# Side-chain changes in a minibinder against Legionella ribonuclease 3

The target is the RNase III domain of ribonuclease 3 from Legionella pneumophila: LERLCRRLNYHFNNIAYLKQALTHCSAGSDNYERFEFLGDSILSFVIANELFNRFPLHSEGQLSRLRSFLVKGEMLAEIAREIGLGDYLFLGQGELRSGGFRRTSILADALEAILAAIYLDGG

The starting design is a 77-residue helical minibinder: GLYDAALVFFRIFERAFRRGRRPANALFDAMEREVDDDPDLSDEEKREIKESIREFREMYALFLELLVDANRRLRAR

Folding the sequences together gives this model.
């Protein structure tokens, strides 16, 4: 996990947050689902905040279209692939055999969960 | 905290968009060629589809600008 933290350029105070964010429900009960829920809100906020400040003359409709494009699952999965996130996921045997480490939905959800982990870890 | 989460996200996103710029432009060019070559589309339909592709190109460029500026702003903090 040290390699992943370097790719994130973030050092966890409590690595348990990162481990939970990397855990698919197939691999354990302390998994990323609740972190994903929180991370979705964090992602939406940080994007909206940057759009609002950067493009003060854009309409709400234009800002909403930009935000929707950035938060699409396909986009999030590509971001996750940039850091090789699939290599670090904890998956159950069946999910691993079906190639879950490459699945768009899992990669996107885990990325959102990592954002929540960073939020929770930093205070 | 929230700022650390934002910084990680925008840093990784900028890197991905920067690396994907040339392949994305090649994909958009290919999509326009497929539209131009489609015998089942009217000239009006071709124009409408190509306008949507142009909007995606513009959106991609705006995202890269956003990501570069966000990273600079957040790193200065």

The site is a largely helical surface, with hydrophobic residues such as Val46, Ile47, Leu70 and Ile79 alongside the charged Glu50, Arg54, Arg65 and Glu82. The starting binder meets it through helices 1 and 3. All structures and effects on binding described here are computed, not measured. Each mutant is made from, and compared with, the best design so far, called the baseline.

## 1. Phe56 to Gln

Changing binder Phe56 to Gln makes the modelled interaction stronger. The ring in helix 3 lies against target Phe69, whereas the glutamine has no consistent partner at this stage. Binder Phe17 gains contact with target Leu70, so the benefit may be indirect. This mutant becomes the baseline.

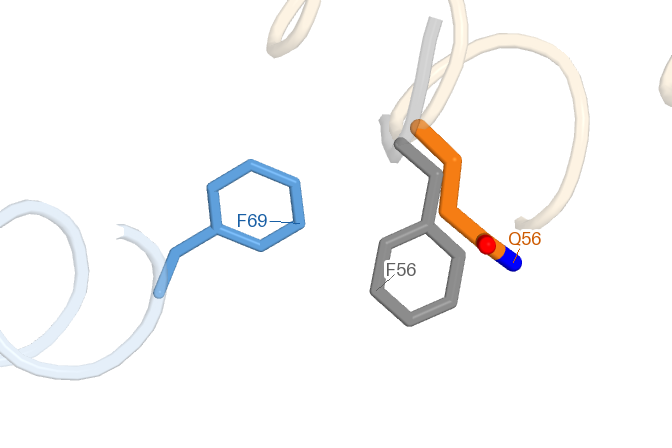
Binder Phe56 to Gln beside target Phe69, with the old side chain gray, the new one orange and target residues blue. Only one of the repeated predictions is pictured each time, with dashes for its possible hydrogen bonds; some don't hold up in repeat predictions, and the text doesn't count them.

## 2. Phe13 to Trp

With binder Phe13 changed to Trp, the design ranks about the same, and the baseline stands. The larger ring in helix 1 keeps target Leu70, Met75 and Ile79 but loses Leu76. Binder Leu2, Ala5 and Phe9 gain contacts while Phe17 and Phe63 lose some, suggesting that the extra bulk merely redistributes the packing.

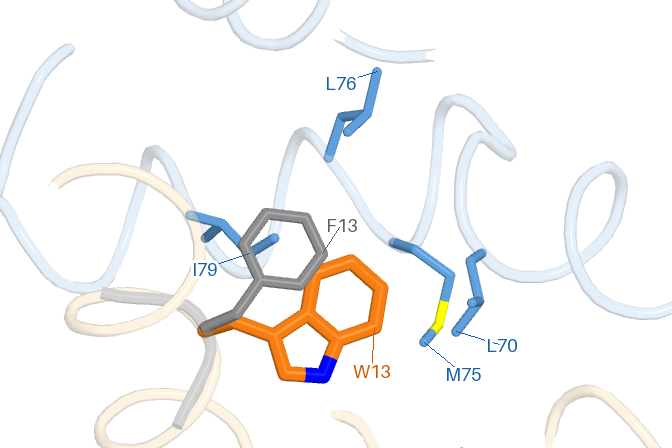
Binder Phe13 to Trp among target Leu70, Met75, Leu76 and Ile79.

## 3. Arg15 to Met

The binder's Arg15 to Met mutant ranks worse and is dropped. The arginine in helix 1 only grazes target Glu82, and methionine just brushes Glu82 and Ile83. These contacts do not explain the loss, although a positive charge near the glutamate may help at a distance.

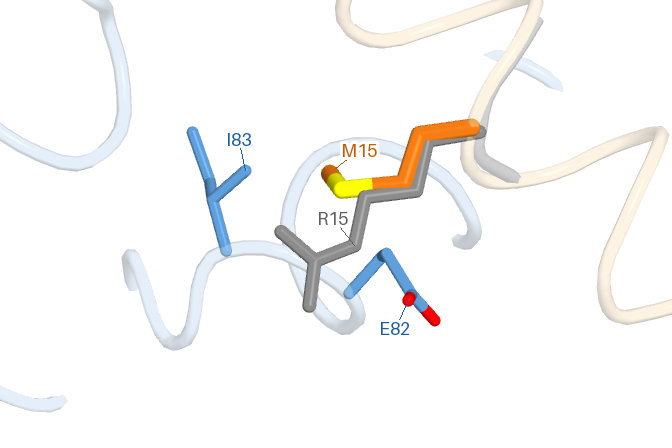
Binder Arg15 to Met near target Glu82 and Ile83.

## 4. Asp4 to Glu

Changing binder Asp4 to Glu leaves the ranking essentially level, so aspartate stays. Both acids rest against target Tyr10 from the start of helix 1. New contacts from binder Ala5 to target Tyr119, and from binder Val8 to target Tyr10, bring no clear advantage.

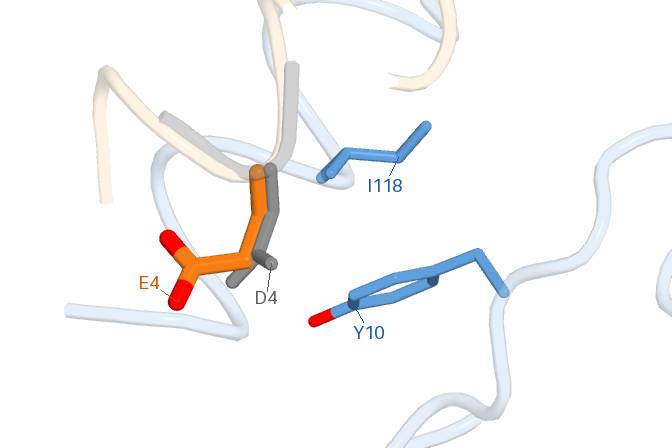
Binder Asp4 to Glu with target Tyr10 and Ile118.

## 5. Gly1 to Ser

Binder Gly1 to Ser has little effect on the modelled interaction and is not kept. The terminal glycine forms a backbone hydrogen bond with target Tyr119, and serine bonds to both Ile118 and Tyr119. These bonds join main chains, which may be why the side chain matters little.

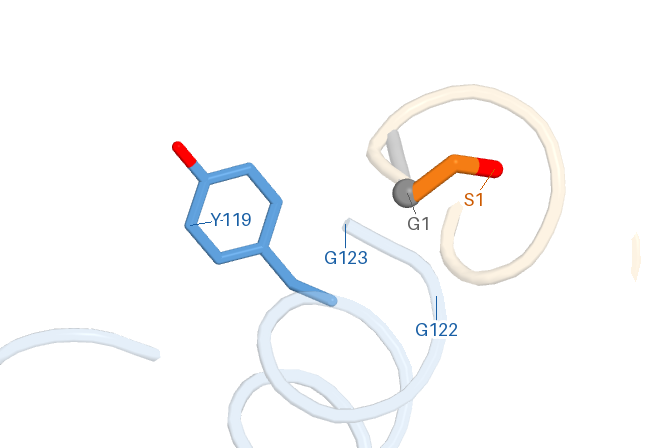
Binder Gly1 to Ser near target Tyr119, Gly122 and Gly123.

## 6. Met59 to Ala

When binder Met59 is changed to Ala, the modelled interaction gets weaker. Methionine reaches from helix 3 to target Leu66, which alanine can scarcely touch, and binder Phe13 also loses target Leu70. A long nonpolar side chain appears useful for spanning this gap, and Met59 is retained.

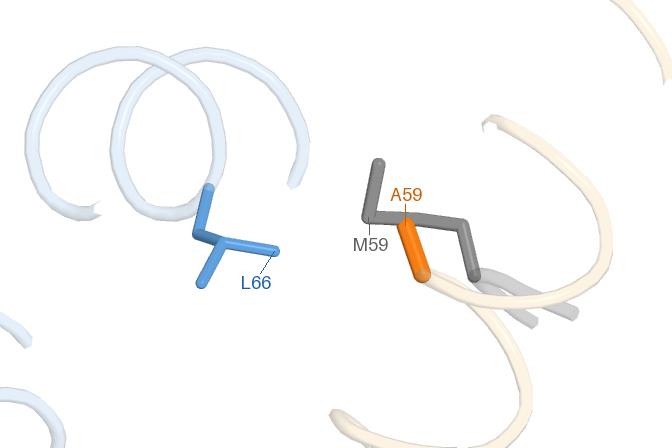
Binder Met59 to Ala opposite target Leu66.

## 7. Arg19 to Ile

The binder's Arg19 to Ile mutant ranks level with the baseline and is not adopted. The loop arginine lies against target Glu82 and forms a salt bridge with it, while isoleucine makes only glancing contact. The bridge seems to contribute little, as is common where water competes for charged groups.

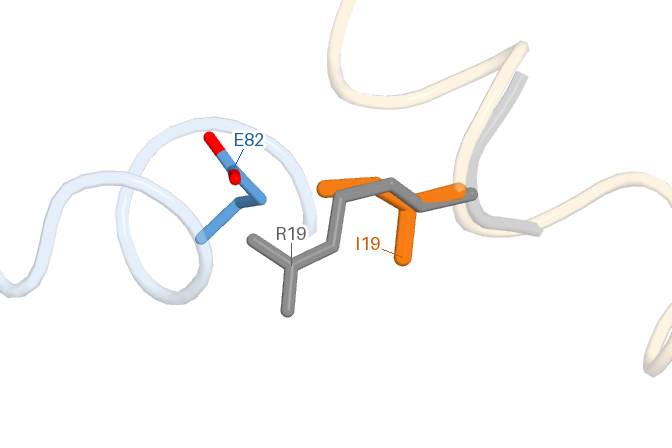
Binder Arg19 to Ile beside target Glu82.

## 8. Leu2 to Pro, Arg19 to Ala and Asp69 to Arg

Together, binder Leu2 to Pro, Arg19 to Ala and Asp69 to Arg rank worse and are discarded. The mutant cannot be placed reliably on the target, so its contacts are unknown. In the baseline, Leu2 covers target Phe45, Val46 and Tyr119, while binder Arg19 and Asp69 form salt bridges with target Glu82 and Arg54, respectively. Lost packing or repulsion between arginines could contribute, but no single change can be blamed.

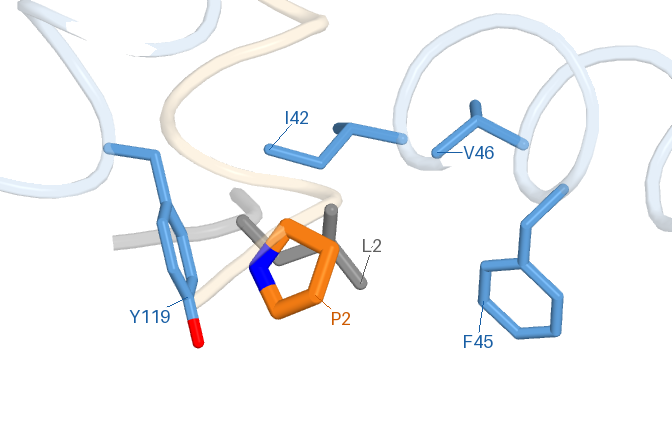
Binder Leu2 to Pro with target Ile42, Phe45, Val46 and Tyr119.

## 9. Phe10 to Pro

Changing binder Phe10 to Pro makes the modelled interaction far weaker. Phenylalanine sits against target Val46 and Glu50, and the mutant yields no dependable bound arrangement. Proline removes both the aromatic ring and a backbone hydrogen bond donor within helix 1, probably harming packing and helix alike. Phe10 stays.

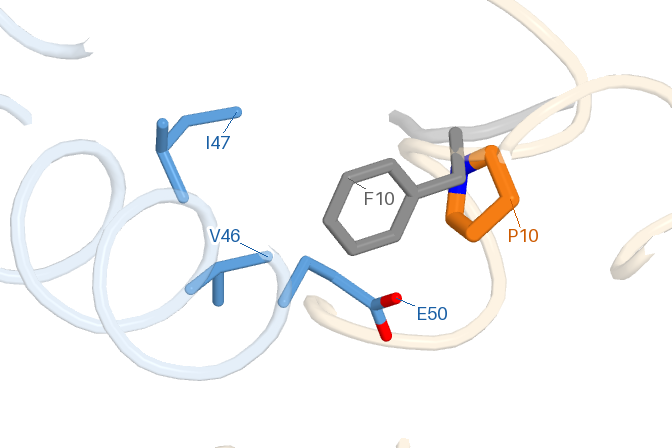
Binder Phe10 to Pro with target Val46, Ile47 and Glu50.

## 10. Ile12 to Leu

With binder Ile12 changed to Leu, the design ranks far better and becomes the baseline. Both isomers touch target Ile79 and Ile83, but the binder settles differently. Its Phe9 and Ala16 gain target Ile79, and its Leu2 gains target Ile42. Meanwhile, binder Phe13 and Phe17 lose target Leu76 and Leu70, respectively, and binder Gly1 loses its bond to target Tyr119. Leucine branches farther from the backbone and generally suits helices better, which may let helix 1 seat more favorably.

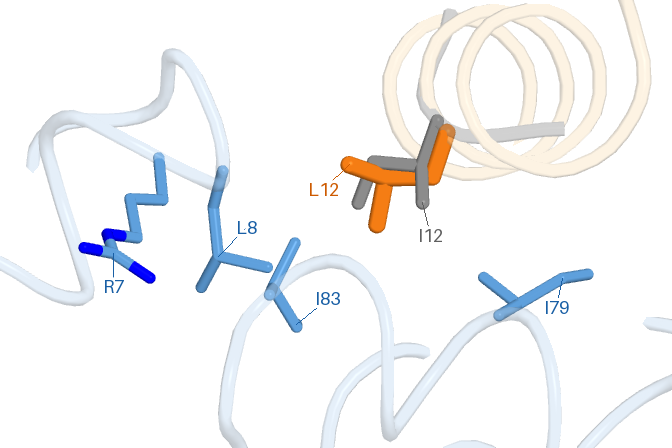
Binder Ile12 to Leu among target Arg7, Leu8, Ile79 and Ile83.

## 11. Ala6 to Lys, Leu66 to Met and Arg77 to Gln

Combining binder Ala6 to Lys, Leu66 to Met and Arg77 to Gln strengthens the modelled interaction, and all three are carried forward. The lysine in helix 1 still meets target Val46, the methionine in helix 3 still meets target Arg54, and the terminal residue has no lasting contact in either form. Binder Leu2 loses target Ile42. The contacts offer no clear explanation, and credit cannot be divided among the changes.

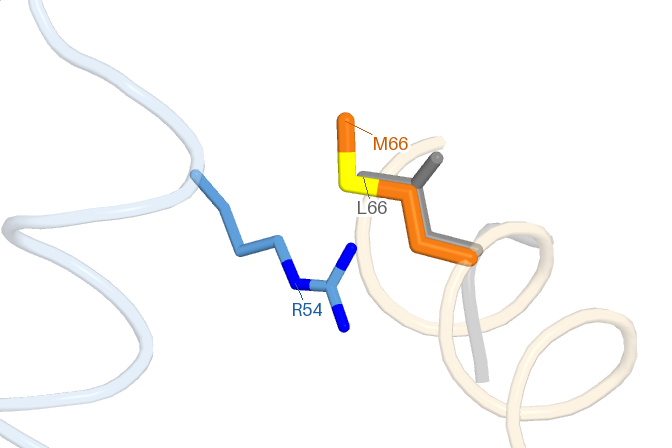
Binder Leu66 to Met beside target Arg54.

## 12. Ala5 to Met

Binder Ala5 to Met leaves the ranking about where it was, so alanine remains. Alanine in helix 1 skims target Ile42, Leu115 and Ile118, whereas methionine presses against Ile42, Val46 and Leu115. Target Glu50 gains a salt bridge with binder Lys6 but loses contact with binder Phe63. Fuller packing here brings no evident net benefit.

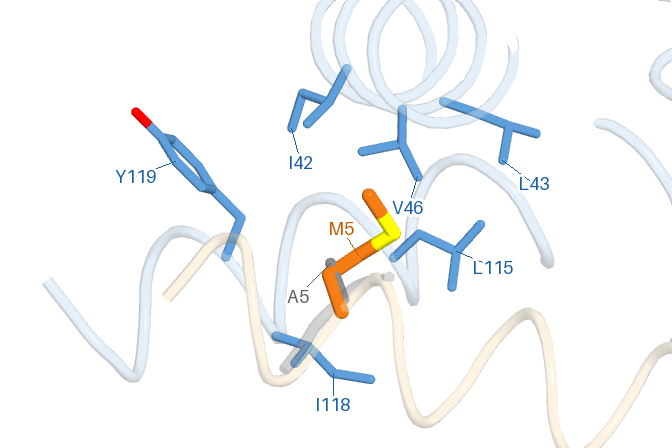
Binder Ala5 to Met among target Ile42, Leu43, Val46, Leu115, Ile118 and Tyr119.

## 13. Asp4 to Pro

The binder's Asp4 to Pro mutant ranks worse and is set aside. Proline keeps target Tyr10 and adds Gly122, but the binder moves. Despite new contacts elsewhere, its Phe9 gives up target Leu43 and Ile47 while reaching Leu111. Since glutamate is tolerated here, proline's constrained backbone may be what unsettles helix 1.

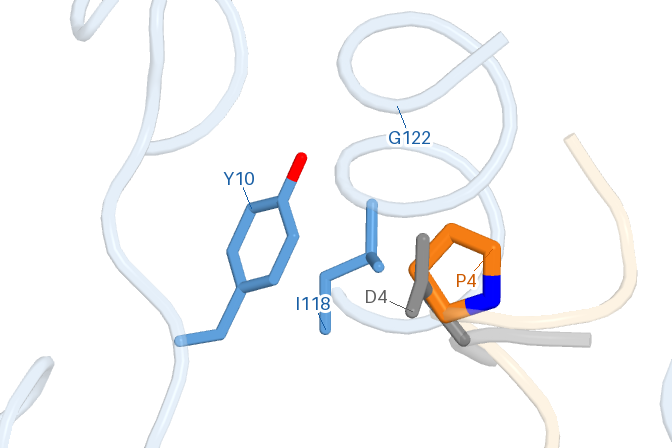
Binder Asp4 to Pro with target Tyr10, Ile118 and Gly122.

## 14. Phe63 to Leu

After binder Phe63 is changed to Leu, the modelled interaction is much the same, and the baseline holds. The ring in helix 3 contacts target Glu50, Leu51, Phe55 and Leu70, while leucine meets target Leu66, Phe69 and Leu70. The binder shifts, gaining and losing contacts along helix 1, and apparently accommodates either hydrophobic side chain.

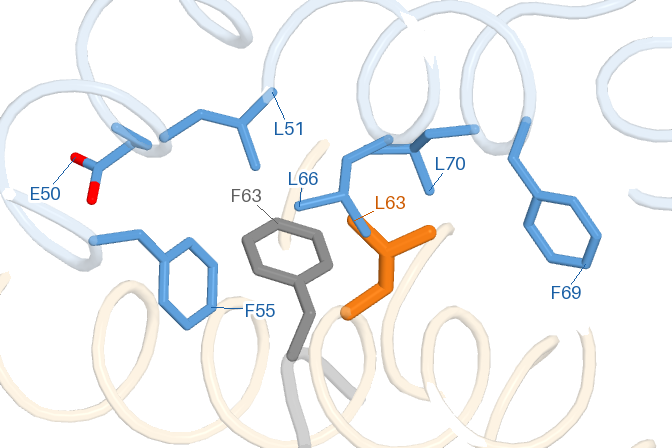
Binder Phe63 to Leu among target Glu50, Leu51, Phe55, Leu66, Phe69 and Leu70.

## 15. Phe9 to Ala

Changing binder Phe9 to Ala gives a mutant that ranks far worse, so phenylalanine is kept. The ring spans target Leu43, Ile47, Leu76, Ile79 and Leu115, of which alanine retains only Leu115. The binder repositions, and its Leu12 loses target Ile83, among other exchanges. The likely cost is leaving a hydrophobic pocket unfilled.

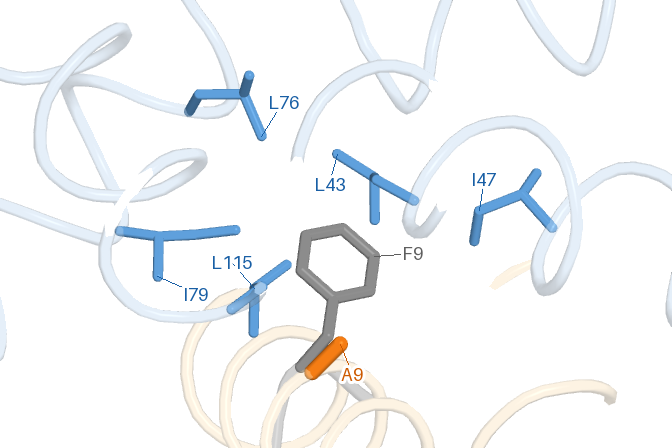
Binder Phe9 to Ala among target Leu43, Ile47, Leu76, Ile79 and Leu115.

## 16. Gly1 to Ser, Asp4 to Pro and Arg15 to Gln

With binder Gly1 to Ser, Asp4 to Pro and Arg15 to Gln, the modelled interaction gets weaker, and none is kept. Serine's backbone bonds to target Tyr119 and Gly123 instead of Ile118, proline adds target Ile118 to Tyr10, and glutamine, like arginine, hardly reaches target Glu82. As the binder shifts, its Phe9 loses target Leu43, Ile47 and Leu76. This resembles Asp4 to Pro alone, though the other changes may contribute.

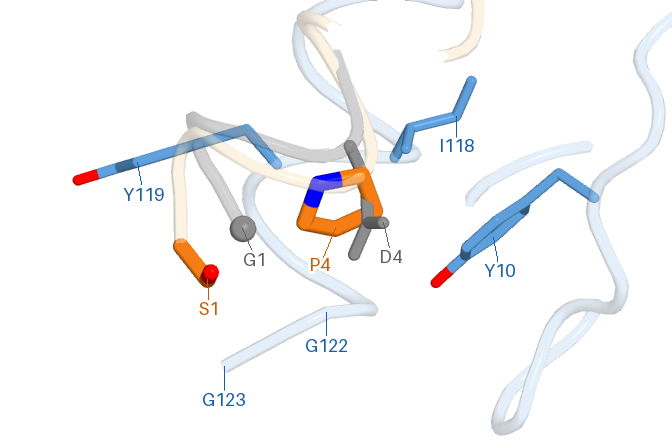
Binder Gly1 to Ser and Asp4 to Pro with target Tyr10, Ile118, Tyr119, Gly122 and Gly123.

## 17. Asp4 to Trp, Val8 to Phe and Phe10 to Lys

The mutant carrying binder Asp4 to Trp, Val8 to Phe and Phe10 to Lys ranks far worse and is rejected. No trustworthy placement emerges. In the baseline, the aspartate meets target Tyr10, the valine target Leu8 and Ile118, and the phenylalanine target Val46, Ile47 and Glu50. Crowding by the new rings and charge against a nonpolar patch are plausible but inseparable causes.

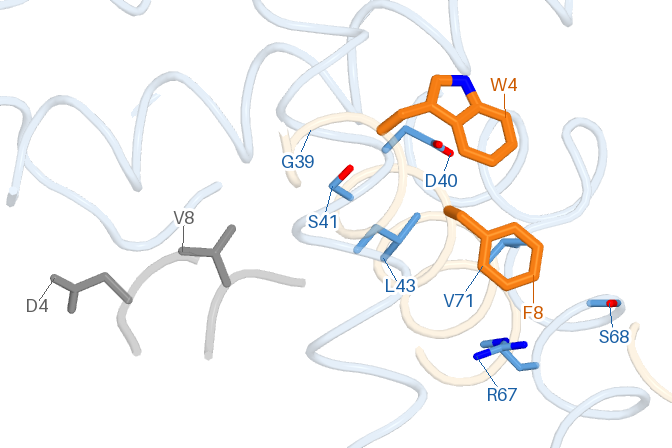
Binder Val8 to Phe and Asp4 to Trp, superimposed on the baseline's pose, with target Gly39, Asp40, Ser41, Leu43, Arg67, Ser68 and Val71.

## The resulting design and the target's preferences

The best design is mutant 11, which ranks far better than the start: GLYDAKLVFFRLFERAFRRGRRPANALFDAMEREVDDDPDLSDEEKREIKESIREQREMYALFLEMLVDANRRLRAQ

It carries Ala6 to Lys, Ile12 to Leu, Phe56 to Gln, Leu66 to Met and Arg77 to Gln. In its confidently predicted interface, binder Gln56 rests against target Arg65, and helix 2 also engages target Phe69 and Met75.

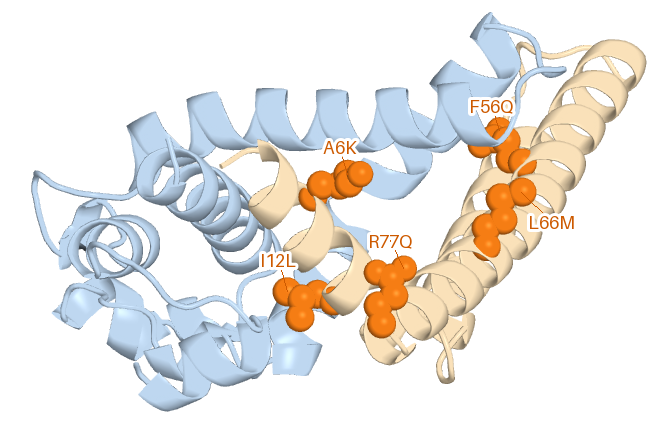
The final complex, with the target pale blue, the binder pale orange and side chains that differ from the start as orange spheres.

The predictions favor a hydrophobic face on binder helix 1, with Phe9 filling its pocket, Phe10 over target Val46 and Ile47, leucine rather than isoleucine at position 12, and an aromatic ring at 13. On helix 3 they favor glutamine over phenylalanine at 56, a long nonpolar side chain at 59, and either phenylalanine or leucine at 63. Binder Arg15 is worth keeping, whereas the Arg19 salt bridge appears dispensable and extra bulk at 5 or 13 adds little. They argue against shrinking binder positions 9 or 59 to alanine and against proline at 4 or 10.